The target is a DUF4404 family protein from a Myxococcales bacterium.

Target sequence: MPRKRLQEALDALHQQLESTEELGAEDREALVEAIKDIQKALSVSRTAPPSSEGALSRRVYSLIEDLESSHPKVADLLRNVSESLANLGI

Starting binder sequence: MTKEEVLAKVEEKLKGLSEEERQFTIGTVRSAAFAYRATGDAEKLVREYREMAEENAGSPYIRDAWLLGAEMIEALAEERRREEANN

In silico complex, binder last:
Amino acid sequence: MPRKRLQEALDALHQQLESTEELGAEDREALVEAIKDIQKALSVSRTAPPSSEGALSRRVYSLIEDLESSHPKVADLLRNVSESLANLGI
Amino acid sequence: MTKEEVLAKVEEKLKGLSEEERQFTIGTVRSAAFAYRATGDAEKLVREYREMAEENAGSPYIRDAWLLGAEMIEALAEERRREEANN
Repeated sequence: MPRKRLQEALDALHQQLESTEELGAEDREALVEAIKDIQKALSVSRTAPPSSEGALSRRVYSLIEDLESSHPKVADLLRNVSESLANLGI
Repeated sequence: MTKEEVLAKVEEKLKGLSEEERQFTIGTVRSAAFAYRATGDAEKLVREYREMAEENAGSPYIRDAWLLGAEMIEALAEERRREEANN
């Protein structure tokens, strides 16, 4: 159930973000946009939206790079999200 | 509507949903709350969430999730205004 795995990864990310202190403003905004785009993708009922380039997955990797030094737990959870997105072809 | 009232409405809407539909609904509301806390732009976020609900009118649980997200943003913004008014 690839959609279920993505939702579970996103749930774990939210749990961590709710206890995470002091994200930089740029990282907060990028997380908001990425999470919103993931929720939009999950709104498609049967298949991932057509994405010829995996743009959402690339944006998540950029966040991982930005956060792995300062917020390694968030970065680890974003890595799980990235894997789940790849499994859906997003 | 208060945050607590929105959460109660979420619980009511979750009745009869599959585990996947429940997770999607809860996740959408949590994403809305995070977005408001991170940006503070309630008007833009509510508009975006309502647009997503309209785009998904053919799937009741998806539509409801986006609307509950918009309601959560409105409740958090109202709570902030009340707290500021008490000073």

All structures and binding effects described here are computed predictions that only experiments could confirm.

## Variant 1: Gly27 and Ala42

In the variant that changed the binder's glycine 27 to asparagine and alanine 42 to lysine, predicted binding was stronger than in the starting design. Gly27, on helix 2, had only grazed the target's His14 and Gln39, whereas Asn27 hydrogen-bonded to both the backbone and side chain of target Gln7. Position 42, on helix 3, made no lasting target contact in either form. The new amide was therefore the likelier source of the gain, although neither swap was tested alone. This variant became the current lead.

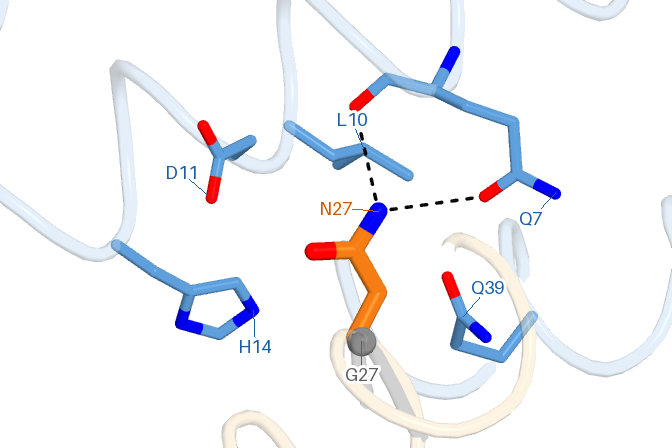
Glycine 27 to asparagine, with the old residue in gray, the new one in orange and target Gln7, Leu10, Asp11, His14 and Gln39 in blue. The close-ups each come from a single predicted structure, whose polar contacts are dashed; only those that persist from model to model count as bonds in the text.

## Variant 2: Lys15

With the current lead as the baseline, swapping lysine 15 to arginine left predicted affinity about the same. This binder loop position kept its positive charge and engaged the target with neither side chain. Some contacts shifted elsewhere, notably around target Gln7, with no evident net effect. The swap was not kept.

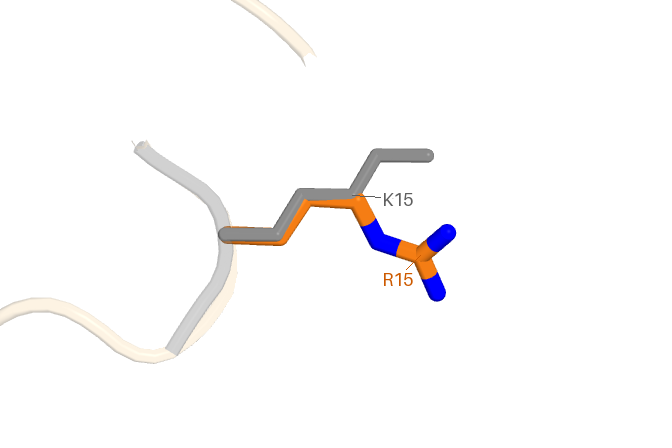
Lysine 15 to arginine, with no target residue near enough to be drawn.

## Variant 3: Glu19, Phe24 and Phe34

Binding was modelled for glutamate 19 to histidine, phenylalanine 24 to leucine and phenylalanine 34 to histidine, which together hurt it badly. All three lay on binder helix 2. Phe34 had nestled against the target's hydrophobic Leu17, Leu31, Val32 and Ile35. His34 kept only Leu17 of these, turning toward target His14 and hydrogen-bonding to Glu18.

Leu24 merely brushed target Leu42, where Phe24 had rested, and position 19 stayed at the fringe of target Lys4. Lost hydrophobic packing probably explained the drop, though the blame could not be divided among the swaps. None was kept.

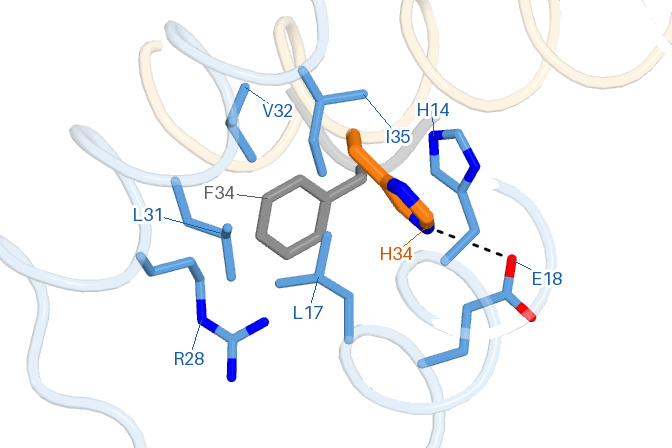
Phenylalanine 34 to histidine, among target residues including His14, Leu17, Glu18, Leu31, Val32 and Ile35.

## Variant 4: Gln23

Swapping glutamine 23 to serine was, by the prediction, probably a neutral change. Both side chains on binder helix 2 lay against target Gln7, suggesting that glutamine's longer reach and amide added little here. The current lead kept Gln23.

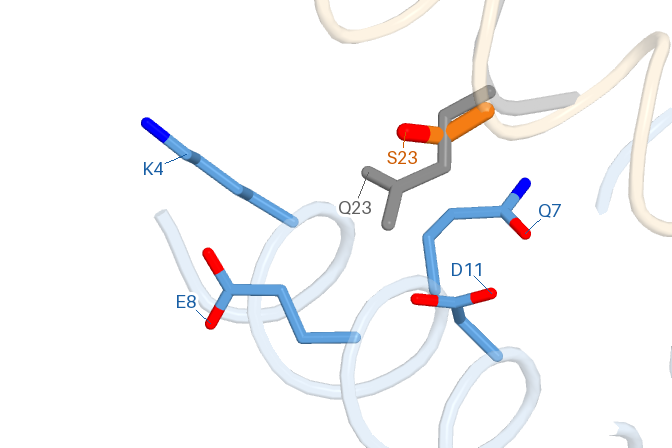
Glutamine 23 to serine, beside target Lys4, Gln7, Glu8 and Asp11.

## Variant 5: Gln23, Asn27 and Met52

Our model estimated that glutamine 23 to proline, asparagine 27 to aspartate and methionine 52 to leucine together diminished binding. The binder's Asp27 lost the hydrogen bonds to target Gln7 and put a negative charge near target Asp11. Pro23 still touched target Gln7, and Leu52 on helix 3 still touched target Lys40. Charge repulsion was a plausible cause, as was proline's tendency to disturb a helix. The variant was set aside.

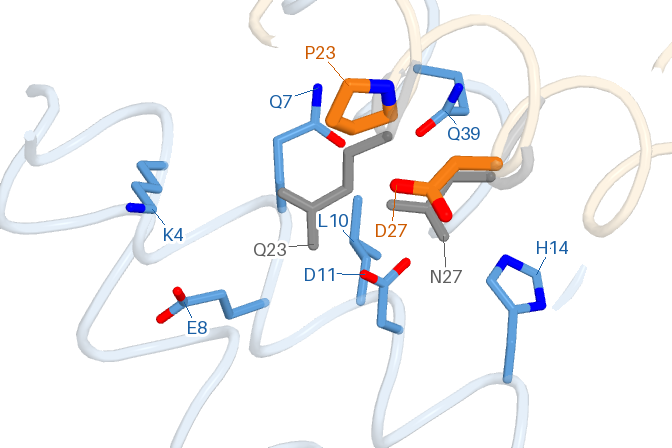
Asparagine 27 to aspartate and glutamine 23 to proline, with target residues including Gln7, Asp11 and His14.

## Variant 6: Ser31

Once serine 31 was swapped to histidine, the predicted interaction was undermined. On binder helix 2, His31 kept serine's hydrogen bond to target His14, added one to the backbone of Val32 and pressed against the target's His14, Val32, Ile35 and Lys36. However, the binder's Phe34 lost contact with target Ile35. The larger ring may have made its own contacts at the expense of a more valuable one next door. Serine stayed.

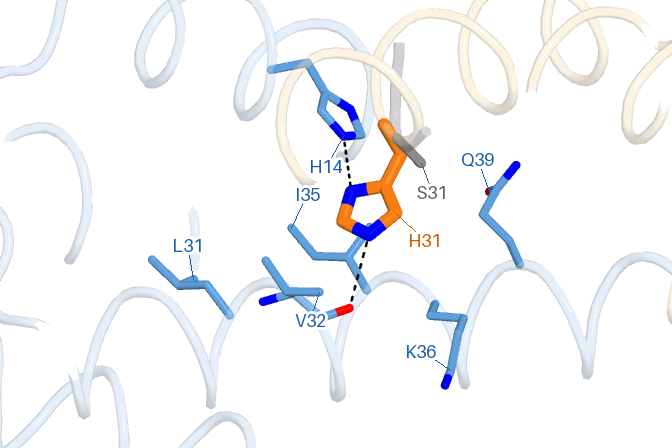
Serine 31 to histidine, facing target His14, Leu31, Val32, Ile35, Lys36 and Gln39.

## Variant 7: Phe24 and Ala38

In the variant with phenylalanine 24 to proline and alanine 38 to lysine, predicted binding was far weaker than in the current lead. The binder's Pro24 touched target Gln7 instead of Leu42. Farther along helix 2, Lys38 kept alanine's contact with target Arg28, bonded to it through its own backbone and reached target Val32. Hydrogen bonds to target Gln39 were also rearranged. Replacing an aromatic ring with a helix-straining proline seemed the likelier culprit, but the swaps were not separated. Both were dropped.

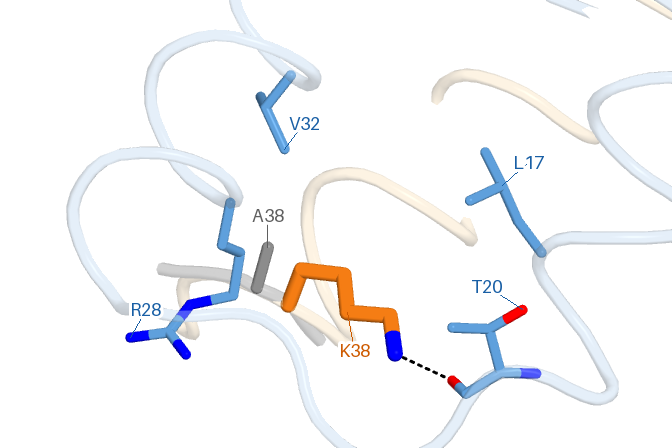
Alanine 38 to lysine, near target Leu17, Thr20, Arg28 and Val32.

## Variant 8: Gln23

Relative to the current lead, glutamine 23 to leucine raised predicted affinity. The binder's Leu23 stayed against target Gln7 and also reached Asp11. Nearby, binder Phe24 gained contact with target Gln7, and binder Glu19 with target Lys4, although Glu19 also approached the like-charged target Glu8. Since serine had made no difference here, leucine may have helped by covering the carbon portions of polar target side chains, or by steadying the helix. This variant became the current lead.

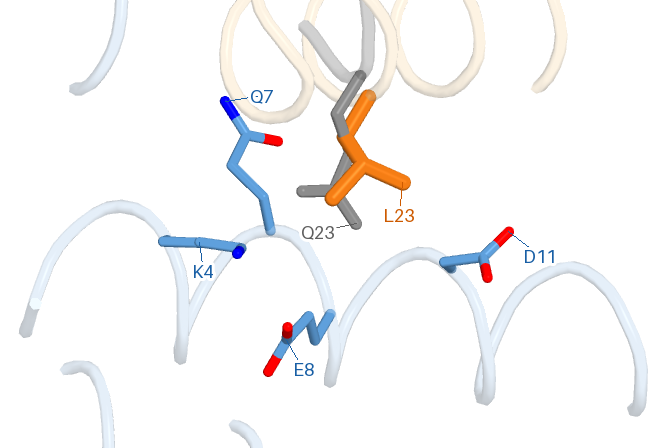
Glutamine 23 to leucine, beside target Lys4, Gln7, Glu8 and Asp11.

## Variant 9: Ser31, Ala38 and Met52

Binding was computed for serine 31 to histidine, alanine 38 to tyrosine and methionine 52 to tyrosine, a combination that hurt it. Both tyrosines extended existing contacts, Tyr38 from target Arg28 to target Leu23, and Tyr52 from target Lys40 to Lys36. His31 again touched far more of the target than serine had, and binder Phe34 again lost target Ile35. That repetition pointed to histidine, leaving the tyrosines' effects unknown. The current lead stood.

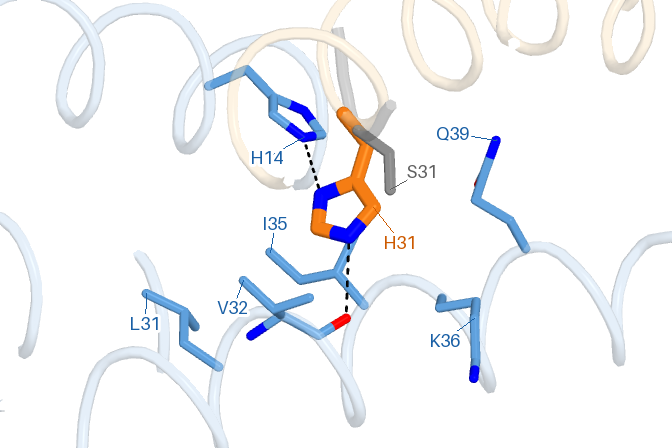
Serine 31 to histidine, with target residues including His14, Val32, Ile35 and Lys36.

## Variant 10: Asn27, Met52 and Asn56

For asparagine 27 to arginine, methionine 52 to tryptophan and asparagine 56 to serine, the computed verdict was probably a much worse binder. In the current lead, Asn27 had bonded to target Gln7 and touched Leu10, while Met52 met target Lys40 and Asn56 skimmed target Ser43. The variant could not be placed reliably on the target, so there were no new contacts to explain the result. It was discarded.

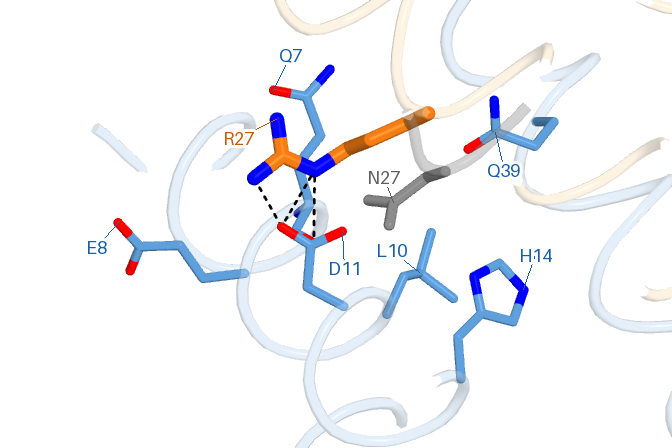
Asparagine 27 to arginine, with target residues including Gln7, Leu10, Asp11 and His14.

## Variant 11: Ser59

Our model estimated that serine 59 to valine did not appreciably change binding. Neither residue in this binder loop held a contact with the target, so the added hydrophobic surface presumably had no partner. The swap was not carried forward.

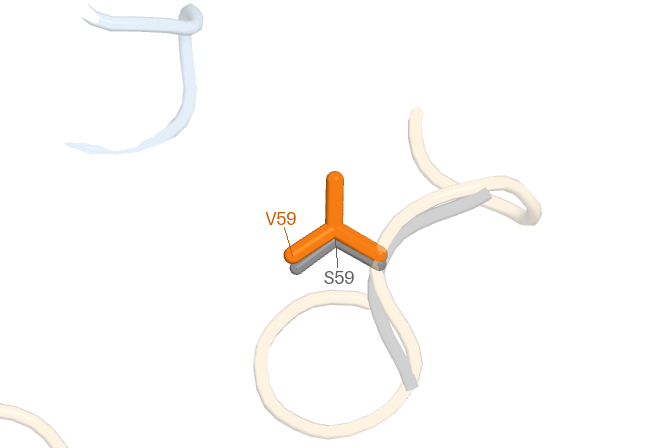
Serine 59 to valine, with no target residue close enough to show.

## Variant 12: Ser31, Tyr49 and Glu71

Once serine 31 was swapped to alanine, tyrosine 49 to phenylalanine and glutamate 71 to leucine, the predicted interaction was strengthened. Like serine, the binder's Ala31 only skimmed target His14, Ile35 and Gln39. Phe49 on helix 3 came just within reach of target Lys36, and position 71 on helix 4 stayed out of the interface.

These contacts did not explain the gain. Alanine and leucine favor helices, so a better-organized binder was one possibility, but no single swap could be credited. All three entered the current lead.

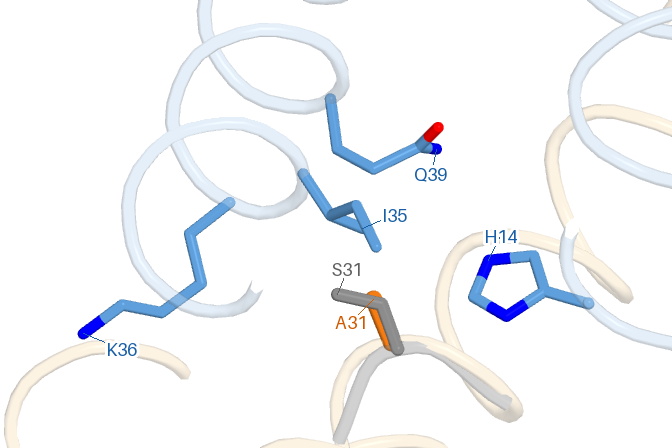
Serine 31 to alanine, facing target His14, Ile35, Lys36 and Gln39.

## Variant 13: Phe24 and Ala31

In the variant with phenylalanine 24 to asparagine and alanine 31 to asparagine, modelled binding was much weaker than in the current lead. The binder's Asn24 hydrogen-bonded to target Gln7 and Gln39 but gave up Leu42, while Asn31 pressed against target Ile35. Polar groups must shed water to bond across an interface, so the new bonds may have been poor compensation for the lost ring. Extra bulk at position 31 could also have contributed. Neither swap was kept.

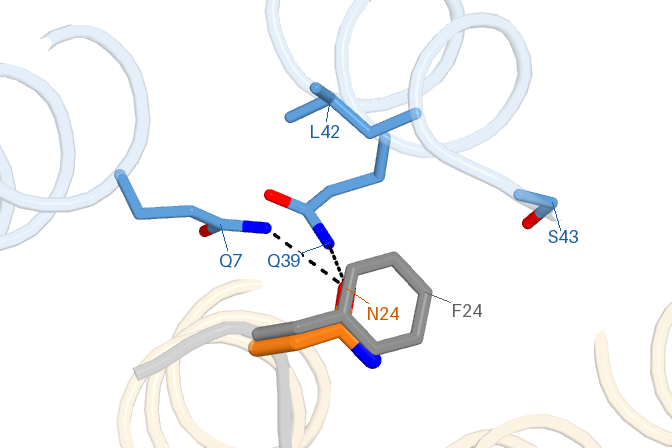
Phenylalanine 24 to asparagine, among target Gln7, Gln39, Leu42 and Ser43.

## Variant 14: Ala31

With the current lead as the baseline, alanine 31 to tryptophan sharply lowered predicted affinity. Where alanine had made only glancing contact, Trp31 bonded to the backbone of target Val32 and leaned on Ile35 and Lys36. As with histidine, binder Phe34 was parted from target Ile35. This single swap reinforced the inference that a large residue at position 31 crowds the interface. Alanine stayed.

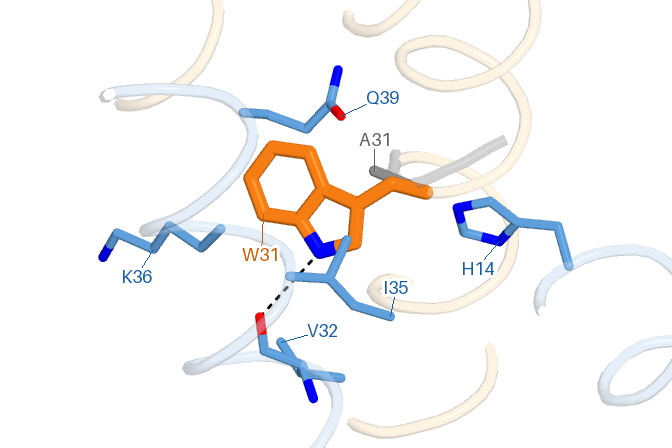
Alanine 31 to tryptophan, facing target His14, Val32, Ile35, Lys36 and Gln39.

## Variant 15: Glu20 and Glu48

Binding was modelled for glutamate 20 to serine with glutamate 48 to aspartate, and the pair hurt it. Glu20 on binder helix 2 had formed a salt bridge with target Arg3, which the short, neutral serine could not replace. Asp48 on helix 3 preserved the salt bridge to target Lys36. The lost charge pair was thus the more apparent cause, though it was not isolated. Both glutamates were retained.

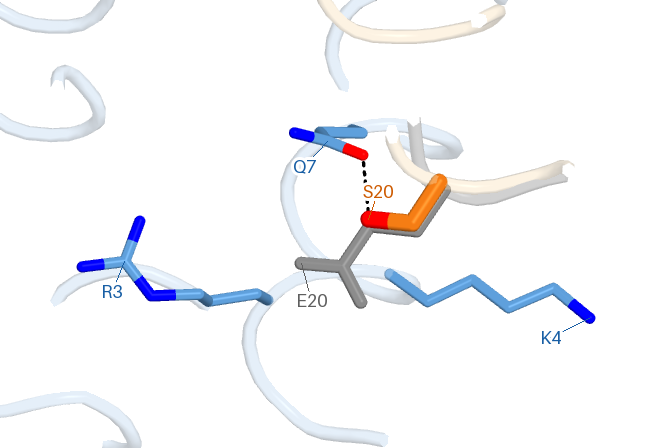
Glutamate 20 to serine, near target Arg3, Lys4 and Gln7.

## Variant 16: Phe24 and Met52

Phenylalanine 24 to tryptophan with methionine 52 to alanine gave, by the prediction, probably a worse binder. Trp24 kept the contacts with target Gln7 and Leu42 and added hydrogen bonds with Gln39. Ala52, however, no longer reached target Lys40, whose long carbon chain offers a natural surface for methionine. That loss may have caused the decline, though a cost from the larger ring could not be excluded. The variant was dropped.

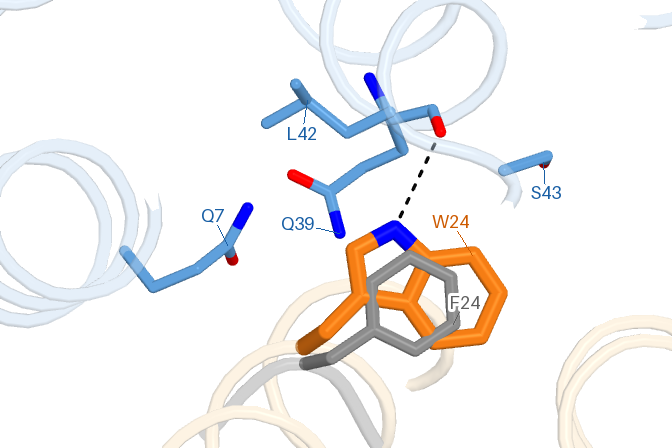
Phenylalanine 24 to tryptophan, among target Gln7, Gln39, Leu42 and Ser43.

## Variant 17: Asn27, Phe34 and Asn56

Our model estimated that asparagine 27 to tyrosine, phenylalanine 34 to tryptophan and asparagine 56 to leucine together greatly diminished binding. The swaps enlarged two closely engaged binder residues: Asn27, which had bonded to target Gln7, and Phe34, which had covered the target's hydrophobic patch. Asn56 had been marginal. No dependable bound arrangement emerged, so crowding remained only a guess. The current lead was unchanged.

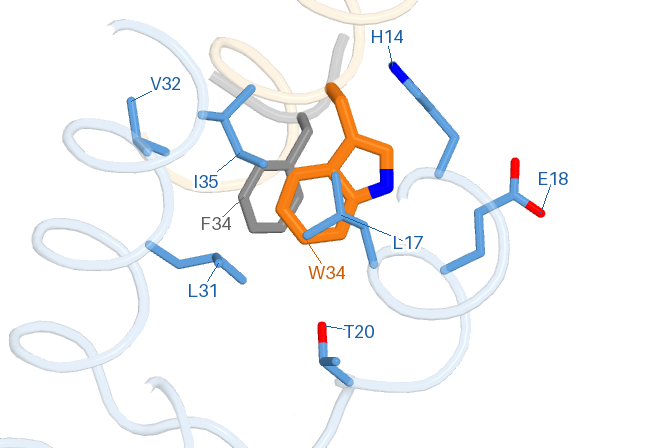
Phenylalanine 34 to tryptophan, with target residues including Leu17, Leu31, Val32 and Ile35.

## Variant 18: Ser18 and Glu83

After serine 18 was swapped to aspartate and glutamate 83 to arginine, the predicted interaction was about the same as in the current lead. These binder positions, in a loop and on helix 4, had no persistent target partner before or after, which probably explained why their charges mattered so little. Neither swap was adopted.

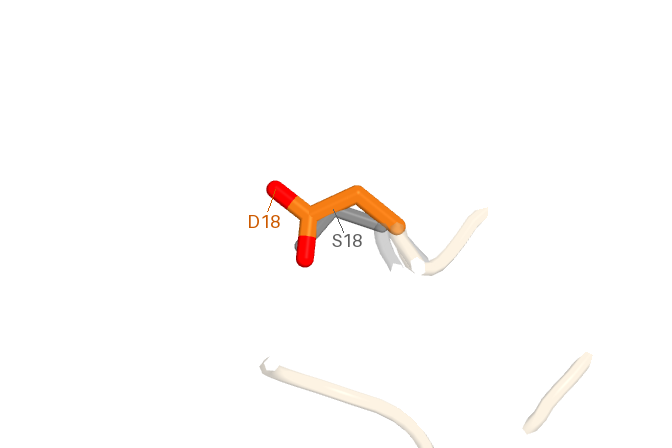
Serine 18 to aspartate, with no target residue within drawing range.

## Variant 19: Ala35

In the alanine 35 to aspartate variant, predicted binding was about as strong as in the current lead. On binder helix 2, Asp35 made fuller contact with target Val32 and formed a salt bridge with Lys36, but it also sat near the target's negatively charged Glu33. Attraction and repulsion may have cancelled. Alanine was retained.

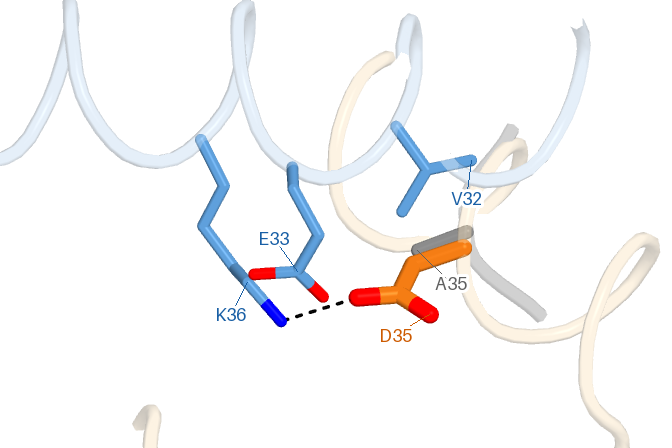
Alanine 35 to aspartate, beside target Val32, Glu33 and Lys36.

## The final design and what the target favors

The best design was variant 12, whose predicted binding was far better than that of the starting design. It carried glycine 27 to asparagine, alanine 42 to lysine, glutamine 23 to leucine, serine 31 to alanine, tyrosine 49 to phenylalanine and glutamate 71 to leucine, and its interface was modelled with confidence.

Final binder sequence: MTKEEVLAKVEEKLKGLSEEERLFTINTVRAAAFAYRATGDKEKLVREFREMAEENAGSPYIRDAWLLGALMIEALAEERRREEANN

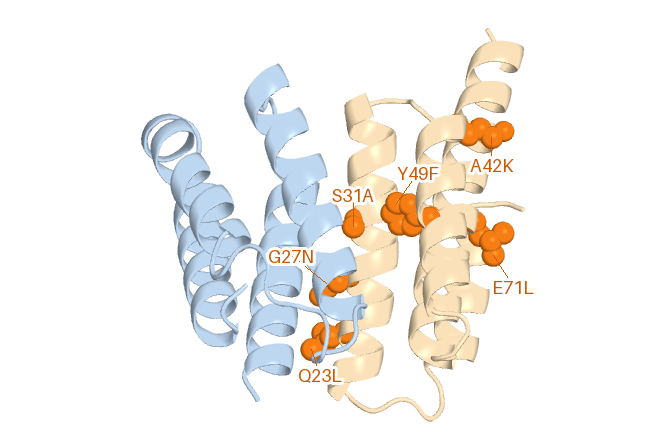
The final complex, with the target in pale blue, the binder in pale orange and the side chains that differ from the start as orange spheres.

The predictions favored an interface carried mainly by binder helix 2, with two hydrophobic anchors: Phe34 against target Leu17, Leu31, Val32 and Ile35, and Phe24 against target Gln7 and Leu42. Alongside these, they favored a nonpolar leucine at binder position 23, a compact, neutral amide at 27 to hydrogen-bond with target Gln7, and a small residue such as alanine at 31.

Complementary charges bordered this core, pairing binder Glu19 with target Lys4, Glu20 with target Arg3, Arg30 with target Asp11 and Glu18, and Glu48 with target Lys36. From helices 3 and 4, binder Met52, Ile62 and Trp66 covered the target's Gln39, Lys40 and Ser43. None of these supporting positions was tested alone.

The predictions argued most directly against bulk at binder position 31, even when it added contacts. Less directly, combined swaps argued against polar replacements for either phenylalanine, prolines in helix 2, an acidic or large residue at 27, and very short side chains at 20 or 52. Overall, they favored preserving the hydrophobic anchors over adding hydrogen bonds at their expense.